# A helical minibinder for a Polaribacter PLAT domain-containing protein

The starting design was an 87-residue minibinder with two long helices joined by loops and a short second helix. It lay along an extended stretch of its target, a PLAT domain-containing protein from Polaribacter. All structures and binding outcomes described here were predicted by computation, and none was measured.

Target sequence, possibly one domain of the protein: MKLKIIFLVSLLAFLGCSETTETTLELCNECVIIDNNLYNKTATTGYNISNAVLNGDLLTVNIAASGCDGNSWSATLVDANLILESNPTQRNIKINFVNKEACLAVWSKDFTFNISHLKESNTTILLNLYGWDSQIQY

Starting binder sequence: DLEILIKLLTKRKEKLKKLVEKYEEFIEINKNLLESAEKNKLPEESKEQMFEIYMKYIFKRDLYKFKYEIAKILLKYLIIEYIIENQ

Folding the sequences together gives this model.
Amino acid sequence: MKLKIIFLVSLLAFLGCSETTETTLELCNECVIIDNNLYNKTATTGYNISNAVLNGDLLTVNIAASGCDGNSWSATLVDANLILESNPTQRNIKINFVNKEACLAVWSKDFTFNISHLKESNTTILLNLYGWDSQIQY
Amino acid sequence: DLEILIKLLTKRKEKLKKLVEKYEEFIEINKNLLESAEKNKLPEESKEQMFEIYMKYIFKRDLYKFKYEIAKILLKYLIIEYIIENQ
């Protein structure tokens, strides 16, 4: 009777002992997502933008953060799904950055996003990238 | 001791329920993002990545739901045994 109970405790411990709770939402890497709720919920702490350069449809953002080598970092460009009533029209974008590296060294890495889907025509738009001082003309 | 074991299993069961609820939240978020990706005609490679993440969360939800159901069954047996031992 008591031996069965000890076995059940051991079995339950095995079933639950190695589980880790993952509470960070994972998103696609170097992709563009258009979603207002995700934009508003995306945290802007834990990284800095060192540079942002647009070449054609490709926006390259240099991100600096603490880490081990940055090789496991991922970044997603999130658009607020709001077109501001201005001329040119404006779109708000933000980096969703995921860093699971526990080291304290400072690294930087380029992330490239194809932003062609943020406009439907030849019309110029202005991009407001959170954490970057300049508007990006596309 | 049965009473201690019942308390530990109850605590574990509630943790599993919260994990299931968290992954159900992530599944719903990713479902909505996939719908938006189709509407906005995002690249197929991006949609493929998003679908893989969505499926991963479904698998994790199903795994934790299975463990939760097992924990419920075990808890029922332990409570019955406790009642028997205490008249």

Helices 1 and 3 made most of the contacts, meeting a hydrophobic target helix around Leu8 and Leu12, then following the target loop from Gly16 to Asn29. The binder's connecting region reached target Ile34 and His117. Each round made two substitutions in the baseline, the best binder design up to that point.

## Round 1

The substitutions were Leu2 to Ile and Phe26 to Gln, both in helix 1. Leu2 had no steady partner, whereas Phe26 rested against target Thr23, Thr24 and Leu25. Modelled with the target, the variant was seemingly a far weaker binder than the baseline. It could not be placed reliably, perhaps because polar glutamine lacked the ring's broad packing surface.

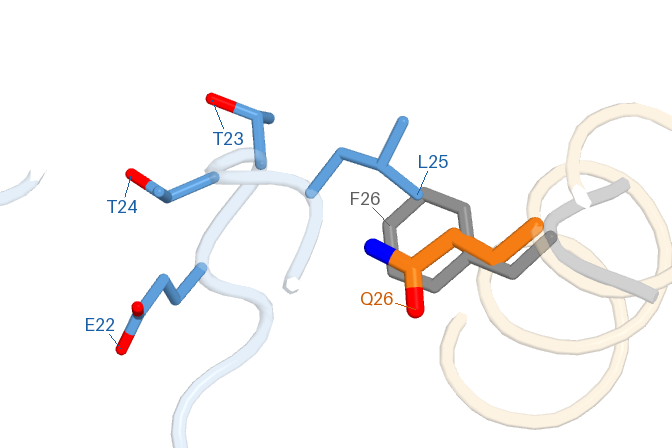
Phe26 to Gln beside target Glu22 to Leu25, with the old side chain gray, the new one orange and target residues blue. Dashes in these pictures mark polar contacts in a single prediction; the text counts only contacts that most of the models share.

## Round 2

In helix 1, Arg12 to Gln was paired with Leu16 to Met. Arg12 had touched target Gly16 and formed a salt bridge with target Glu19, which Leu16 only grazed. The predicted outcome was no real change in binding, and the baseline stayed. Gln12 hydrogen-bonded to the backbone of target Cys17 and Met16 met target Leu15, possibly offsetting the lost salt bridge.

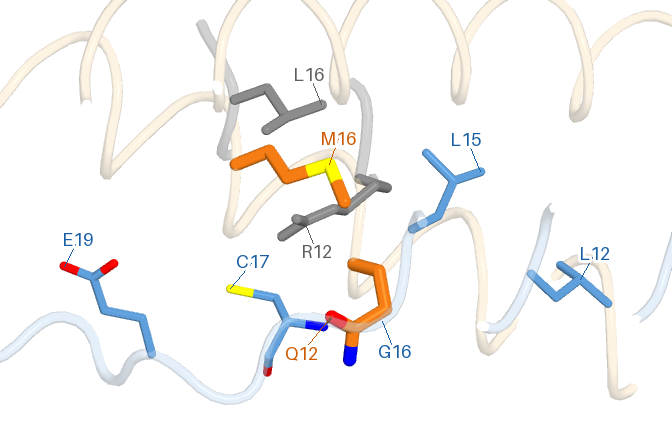
Arg12 to Gln and Leu16 to Met, with target Leu15, Gly16, Cys17 and Glu19.

## Round 3

Leu9 to Phe in helix 1 accompanied Tyr57 to Arg in helix 3. Leu9 had contacted target Leu12, while Tyr57 lay against target Leu25 and hydrogen-bonded to the backbone of target Glu26. Following these substitutions, the target was predicted to be bound far worse than by the baseline. No dependable arrangement emerged. Lost aromatic packing at position 57 or crowding at position 9 could have been responsible.

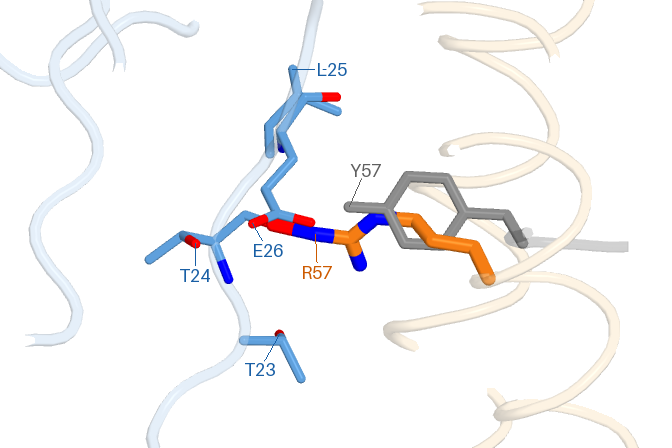
Tyr57 to Arg, with target Thr23 to Glu26.

## Round 4

Asn30 to Leu in helix 1 came with Glu38 to Arg in helix 2. Asn30 had brushed target Leu25 and Glu26, and Glu38 had no lasting contact. When these were introduced, the modelled complex was tighter, and the variant became the baseline.

Leu30 settled against target Leu25, while Arg38 found no partner. Binder Glu25 gained a salt bridge to target Lys41, although contacts with target Thr23 and Ile34 lapsed. A more hydrophobic surround for target Leu25 plausibly helped, but so might the charge reversal, given the acidic target.

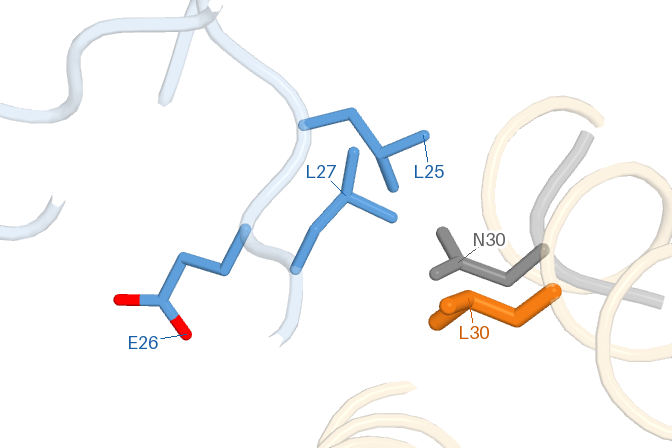
Asn30 to Leu, with target Leu25, Glu26 and Leu27.

## Round 5

Phe26 to Gln was combined with Phe66 to Ser in helix 3. In this baseline, Phe26 covered target Thr24 and Leu25, and Phe66 made no consistent contact. The modelled variant appeared to be a much weaker binder. Its position on the target was uncertain, as in round 1, casting suspicion on the shared substitution.

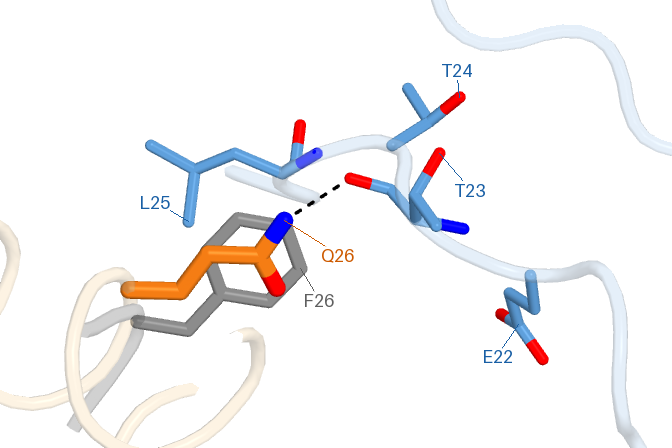
Phe26 to Gln, with target Glu22 to Leu25.

## Round 6

Phe26 to Ala shortened the side chain over target Thr24 and Leu25, and Leu74 to Phe enlarged a helix 3 residue touching target Leu11. The computed outcome was a large loss of binding. Ala26 scarcely reached target Leu25, whereas Phe74 kept its partner, suggesting that the missing ring at position 26 was the greater cost.

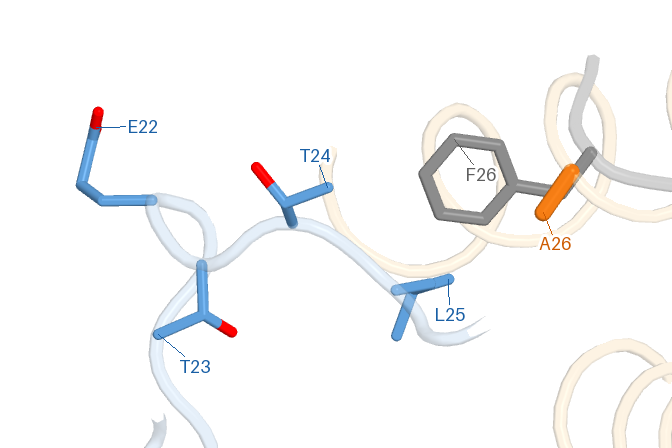
Phe26 to Ala, with target Glu22 to Leu25.

## Round 7

Phe26 to Leu, facing target Thr24 and Leu25, was paired with Gln49 to His in helix 3. Gln49 had touched target Cys28 and hydrogen-bonded to the backbone of target Asn29. After these changes, the target was expected to be bound far worse than by the baseline. The model found no convincing placement. Hydrophobicity alone may not have sufficed at position 26, though His49 could also have hurt.

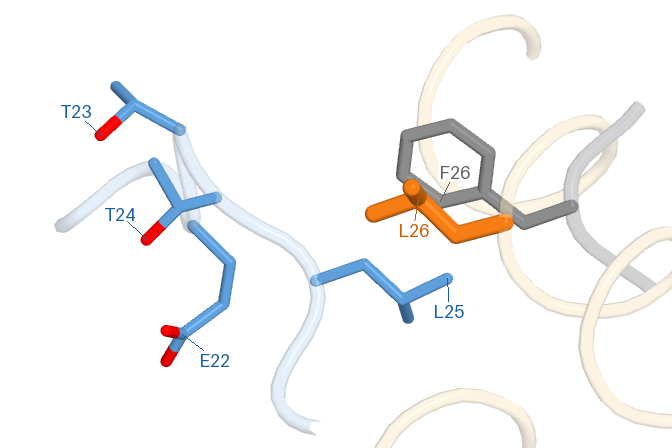
Phe26 to Leu, with target Glu22 to Leu25.

## Round 8

The substitutions were Phe26 to Lys and, in helix 3, Met50 to Ile. Phe26 had contacted target Thr24 and Leu25, and Met50 target Leu27 and Cys28. With both introduced, the predicted complex was far weaker. Its geometry was unresolved, but a charge beside target Leu25 or a shorter, branched residue at position 50 might have disrupted packing.

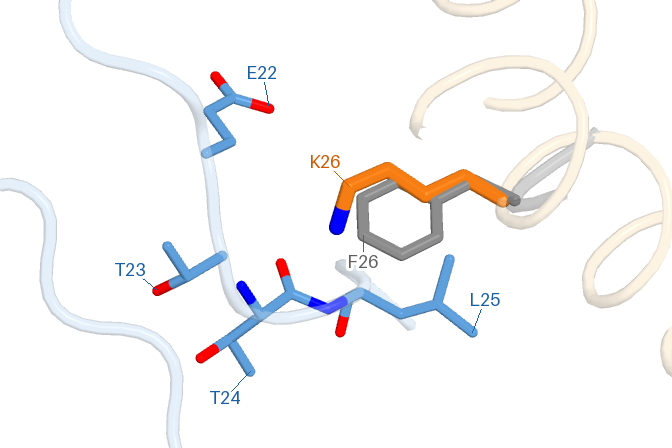
Phe26 to Lys, with the variant laid onto the earlier design's pose beside target Glu22 to Leu25.

## Round 9

In helix 1, Leu19 to Ala joined Phe26 to Gln. Leu19 had leaned on target Thr21, and Phe26 on target Thr24 and Leu25. In the model, this variant was seemingly a far weaker binder. It too lacked a reliable position. Gln26 had now fared alike with different partners, strengthening the inference that it suited this site poorly.

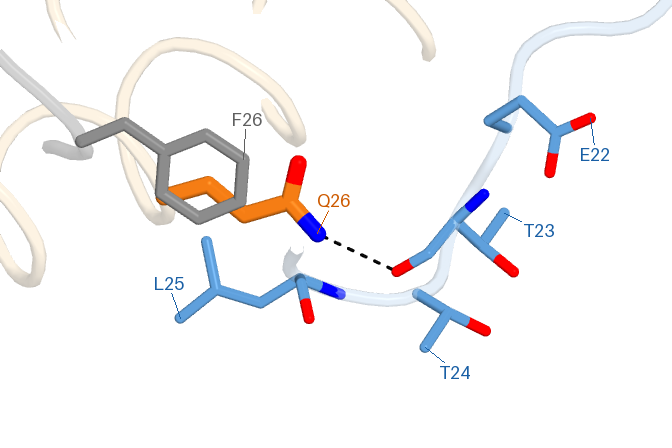
Phe26 to Gln, near target Glu22 to Leu25.

## Round 10

Arg12 to Gln and Leu16 to Met were applied to the round 4 baseline, where Arg12 touched target Leu15 and Leu16 had no steady partner. The predicted outcome was a gain in binding, and both were carried forward.

Gln12 hydrogen-bonded to the backbone of target Leu15, and Met16 nestled against the same residue. Binder Phe26 regained target Thr23, while Tyr57 lost target Leu25. Unlike in round 2, Arg12 had no salt bridge to give up, which may explain the different result.

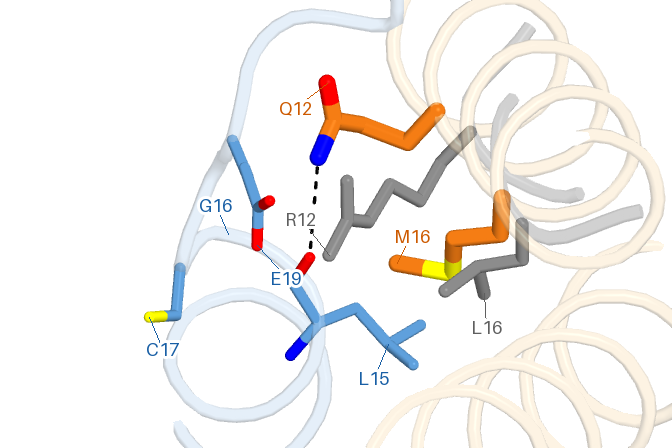
Arg12 to Gln and Leu16 to Met, with target Leu15, Gly16, Cys17 and Glu19.

## Round 11

Leu42 to Ile, in a loop, accompanied Ile53 to Thr in helix 3. Leu42 had skimmed target Cys31, Val32 and Ile33, and Ile53 sat against target Glu26 and Leu27. Following these substitutions, the target was predicted to be bound worse than by the baseline. Ile42 held no steady contact, and Thr53 kept only target Glu26. Either reduction in nonpolar contact could have mattered.

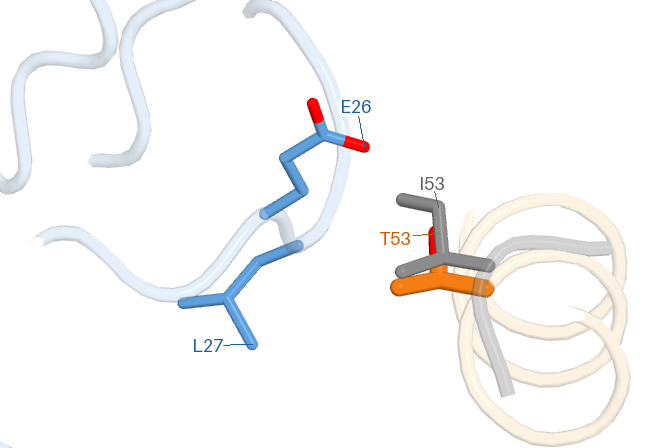
Ile53 to Thr, with target Glu26 and Leu27.

## Round 12

Lys39 to Phe in helix 2 and Glu48 to Lys in helix 3 changed residues with no regular target contact. When they were introduced, the modelled complex was tighter, and this became the baseline.

Neither new side chain engaged the target, so direct contacts did not explain the gain. Binder Arg38 reached target Ile34, while some contacts elsewhere lapsed. A more positive net charge may have suited the acidic target.

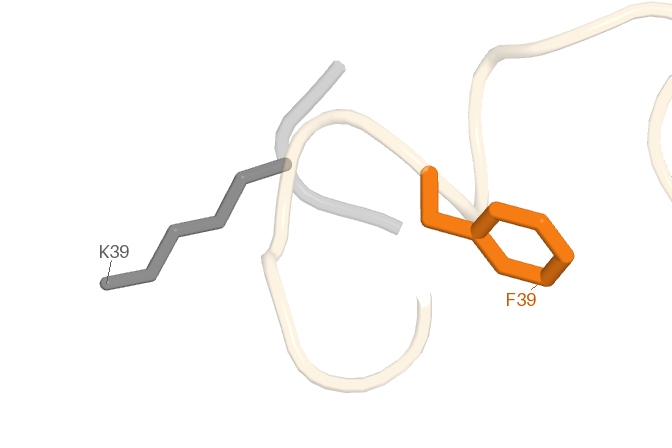
Lys39 to Phe, with the old binder laid onto the new pose and no target residue close enough to draw.

## Round 13

Helix 1 received Lys15 to Arg and Phe26 to Lys. Lys15 had hydrogen-bonded to the backbone of target Cys17 and Glu19, and Phe26 spanned target Thr23 to Leu25. Modelled in complex, the variant seemed a weaker binder than the baseline.

Arg15 kept only the bond to target Glu19. Lys26 lay along target Thr23 and Leu25, hydrogen-bonding to the former and to the backbone of target Thr24. These polar contacts apparently did not make up for losing the ring, the hold on target Cys17, or both.

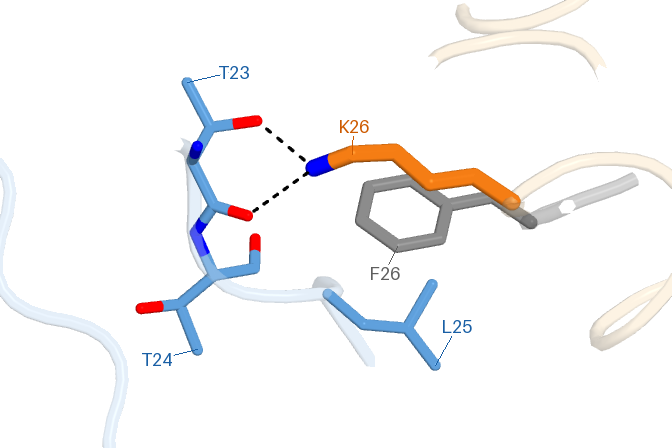
Phe26 to Lys, with target Thr23, Thr24 and Leu25.

## Round 14

Glu25 to Asp in helix 1 was paired with Ile53 to Thr. Binder Glu25 had formed a salt bridge with target Lys41, and Ile53 contacted target Glu26 and Leu27. The computed outcome was essentially unchanged binding, and the baseline was kept.

The shorter Asp25 lost the bridge and Thr53 again lost target Leu27, while binder Ala71 gained target Leu15. This tolerance hinted that Ile42 had contributed to the loss in round 11, although the baselines differed.

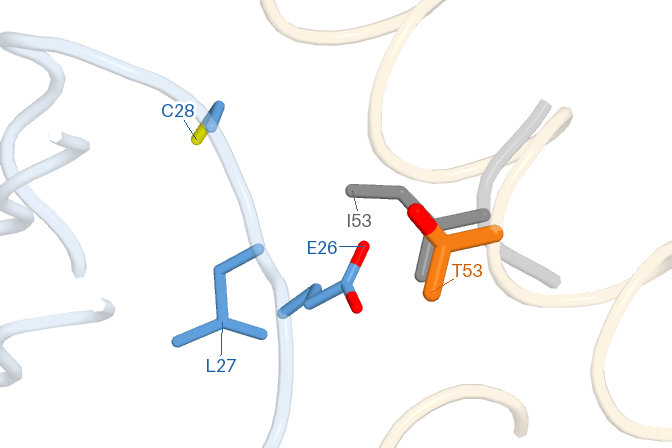
Ile53 to Thr, with target Glu26, Leu27 and Cys28.

## Round 15

Leu19 to Ala came with Lys67 to Tyr in helix 3. Leu19 had rested on target Glu19 and Thr21, and Lys67 on target Phe14 and Leu15. After these changes, the target was expected to be bound about as well as by the baseline, which stayed.

Both new residues made only glancing contact. The binder shifted, and its Tyr57 and Lys60 formed a hydrogen bond and a salt bridge, respectively, with target Glu22, perhaps compensating for bonds lost at target Glu19.

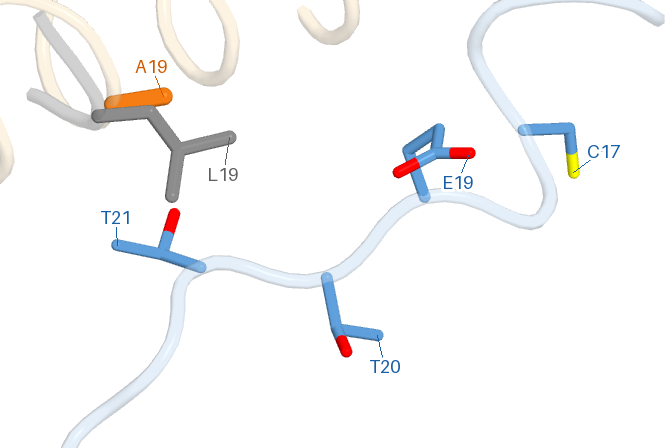
Leu19 to Ala, with target Cys17, Glu19, Thr20 and Thr21.

## Round 16

The substitutions were Leu42 to Phe and Leu74 to Tyr. Leu42 had lightly touched target Val32, and Leu74 lay against target Leu11 and Leu12. With both introduced, the predicted complex was weaker than the baseline's. Phe42 reached target Cys28 and Ile33, and Tyr74 met target Leu8 and Leu11. These contacts did not explain the loss, though the bulkier rings may have fitted less comfortably.

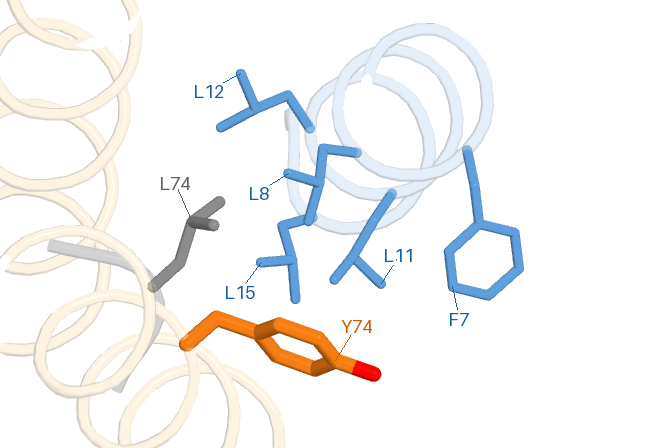
Leu74 to Tyr, with target Phe7, Leu8, Leu11, Leu12 and Leu15.

## The final design and what the predictions favored

The best design came from round 12 and was predicted to bind far better than the start, with a confidently modelled interface. It carried Arg12 to Gln, Leu16 to Met, Asn30 to Leu, Glu38 to Arg, Lys39 to Phe and Glu48 to Lys. These arrived in pairs, so none earned individual credit.

Final binder sequence: DLEILIKLLTKQKEKMKKLVEKYEEFIEILKNLLESARFNKLPEESKKQMFEIYMKYIFKRDLYKFKYEIAKILLKYLIIEYIIENQ

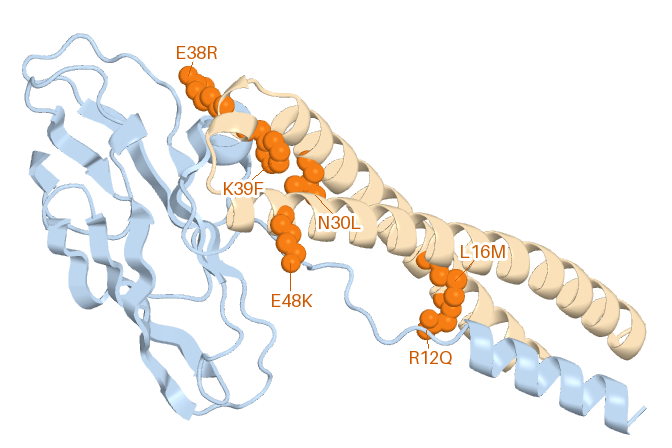
The final complex, with the target pale blue, the binder pale orange and side chains that differ from the start as orange spheres.

The predictions favored a hydrophobic cluster around target Leu25, built from binder Phe26, Ile29, Leu30 and Tyr57, with Met50 and the more tolerant Ile53 alongside. They also favored nonpolar side chains, including binder Leu9, Met16, Ile70 and Leu74, against the target's leucine-rich helix. Along the target loop, binder Gln12, Lys15, Gln49 and Tyr57 supplied hydrogen bonds to the backbone, while Lys56 and Lys60 paired with target Glu26 and Glu19. Basic residues in place of glutamate at binder positions 38 and 48 accompanied predicted gains.

The clearest thing to avoid was replacing binder Phe26, since every variant with Gln, Ala, Leu or Lys there lost predicted binding. Pairs that altered Leu42 or Tyr57, or put an aromatic ring at position 9 or 74, were also disfavored, though the evidence against each of these was thinner.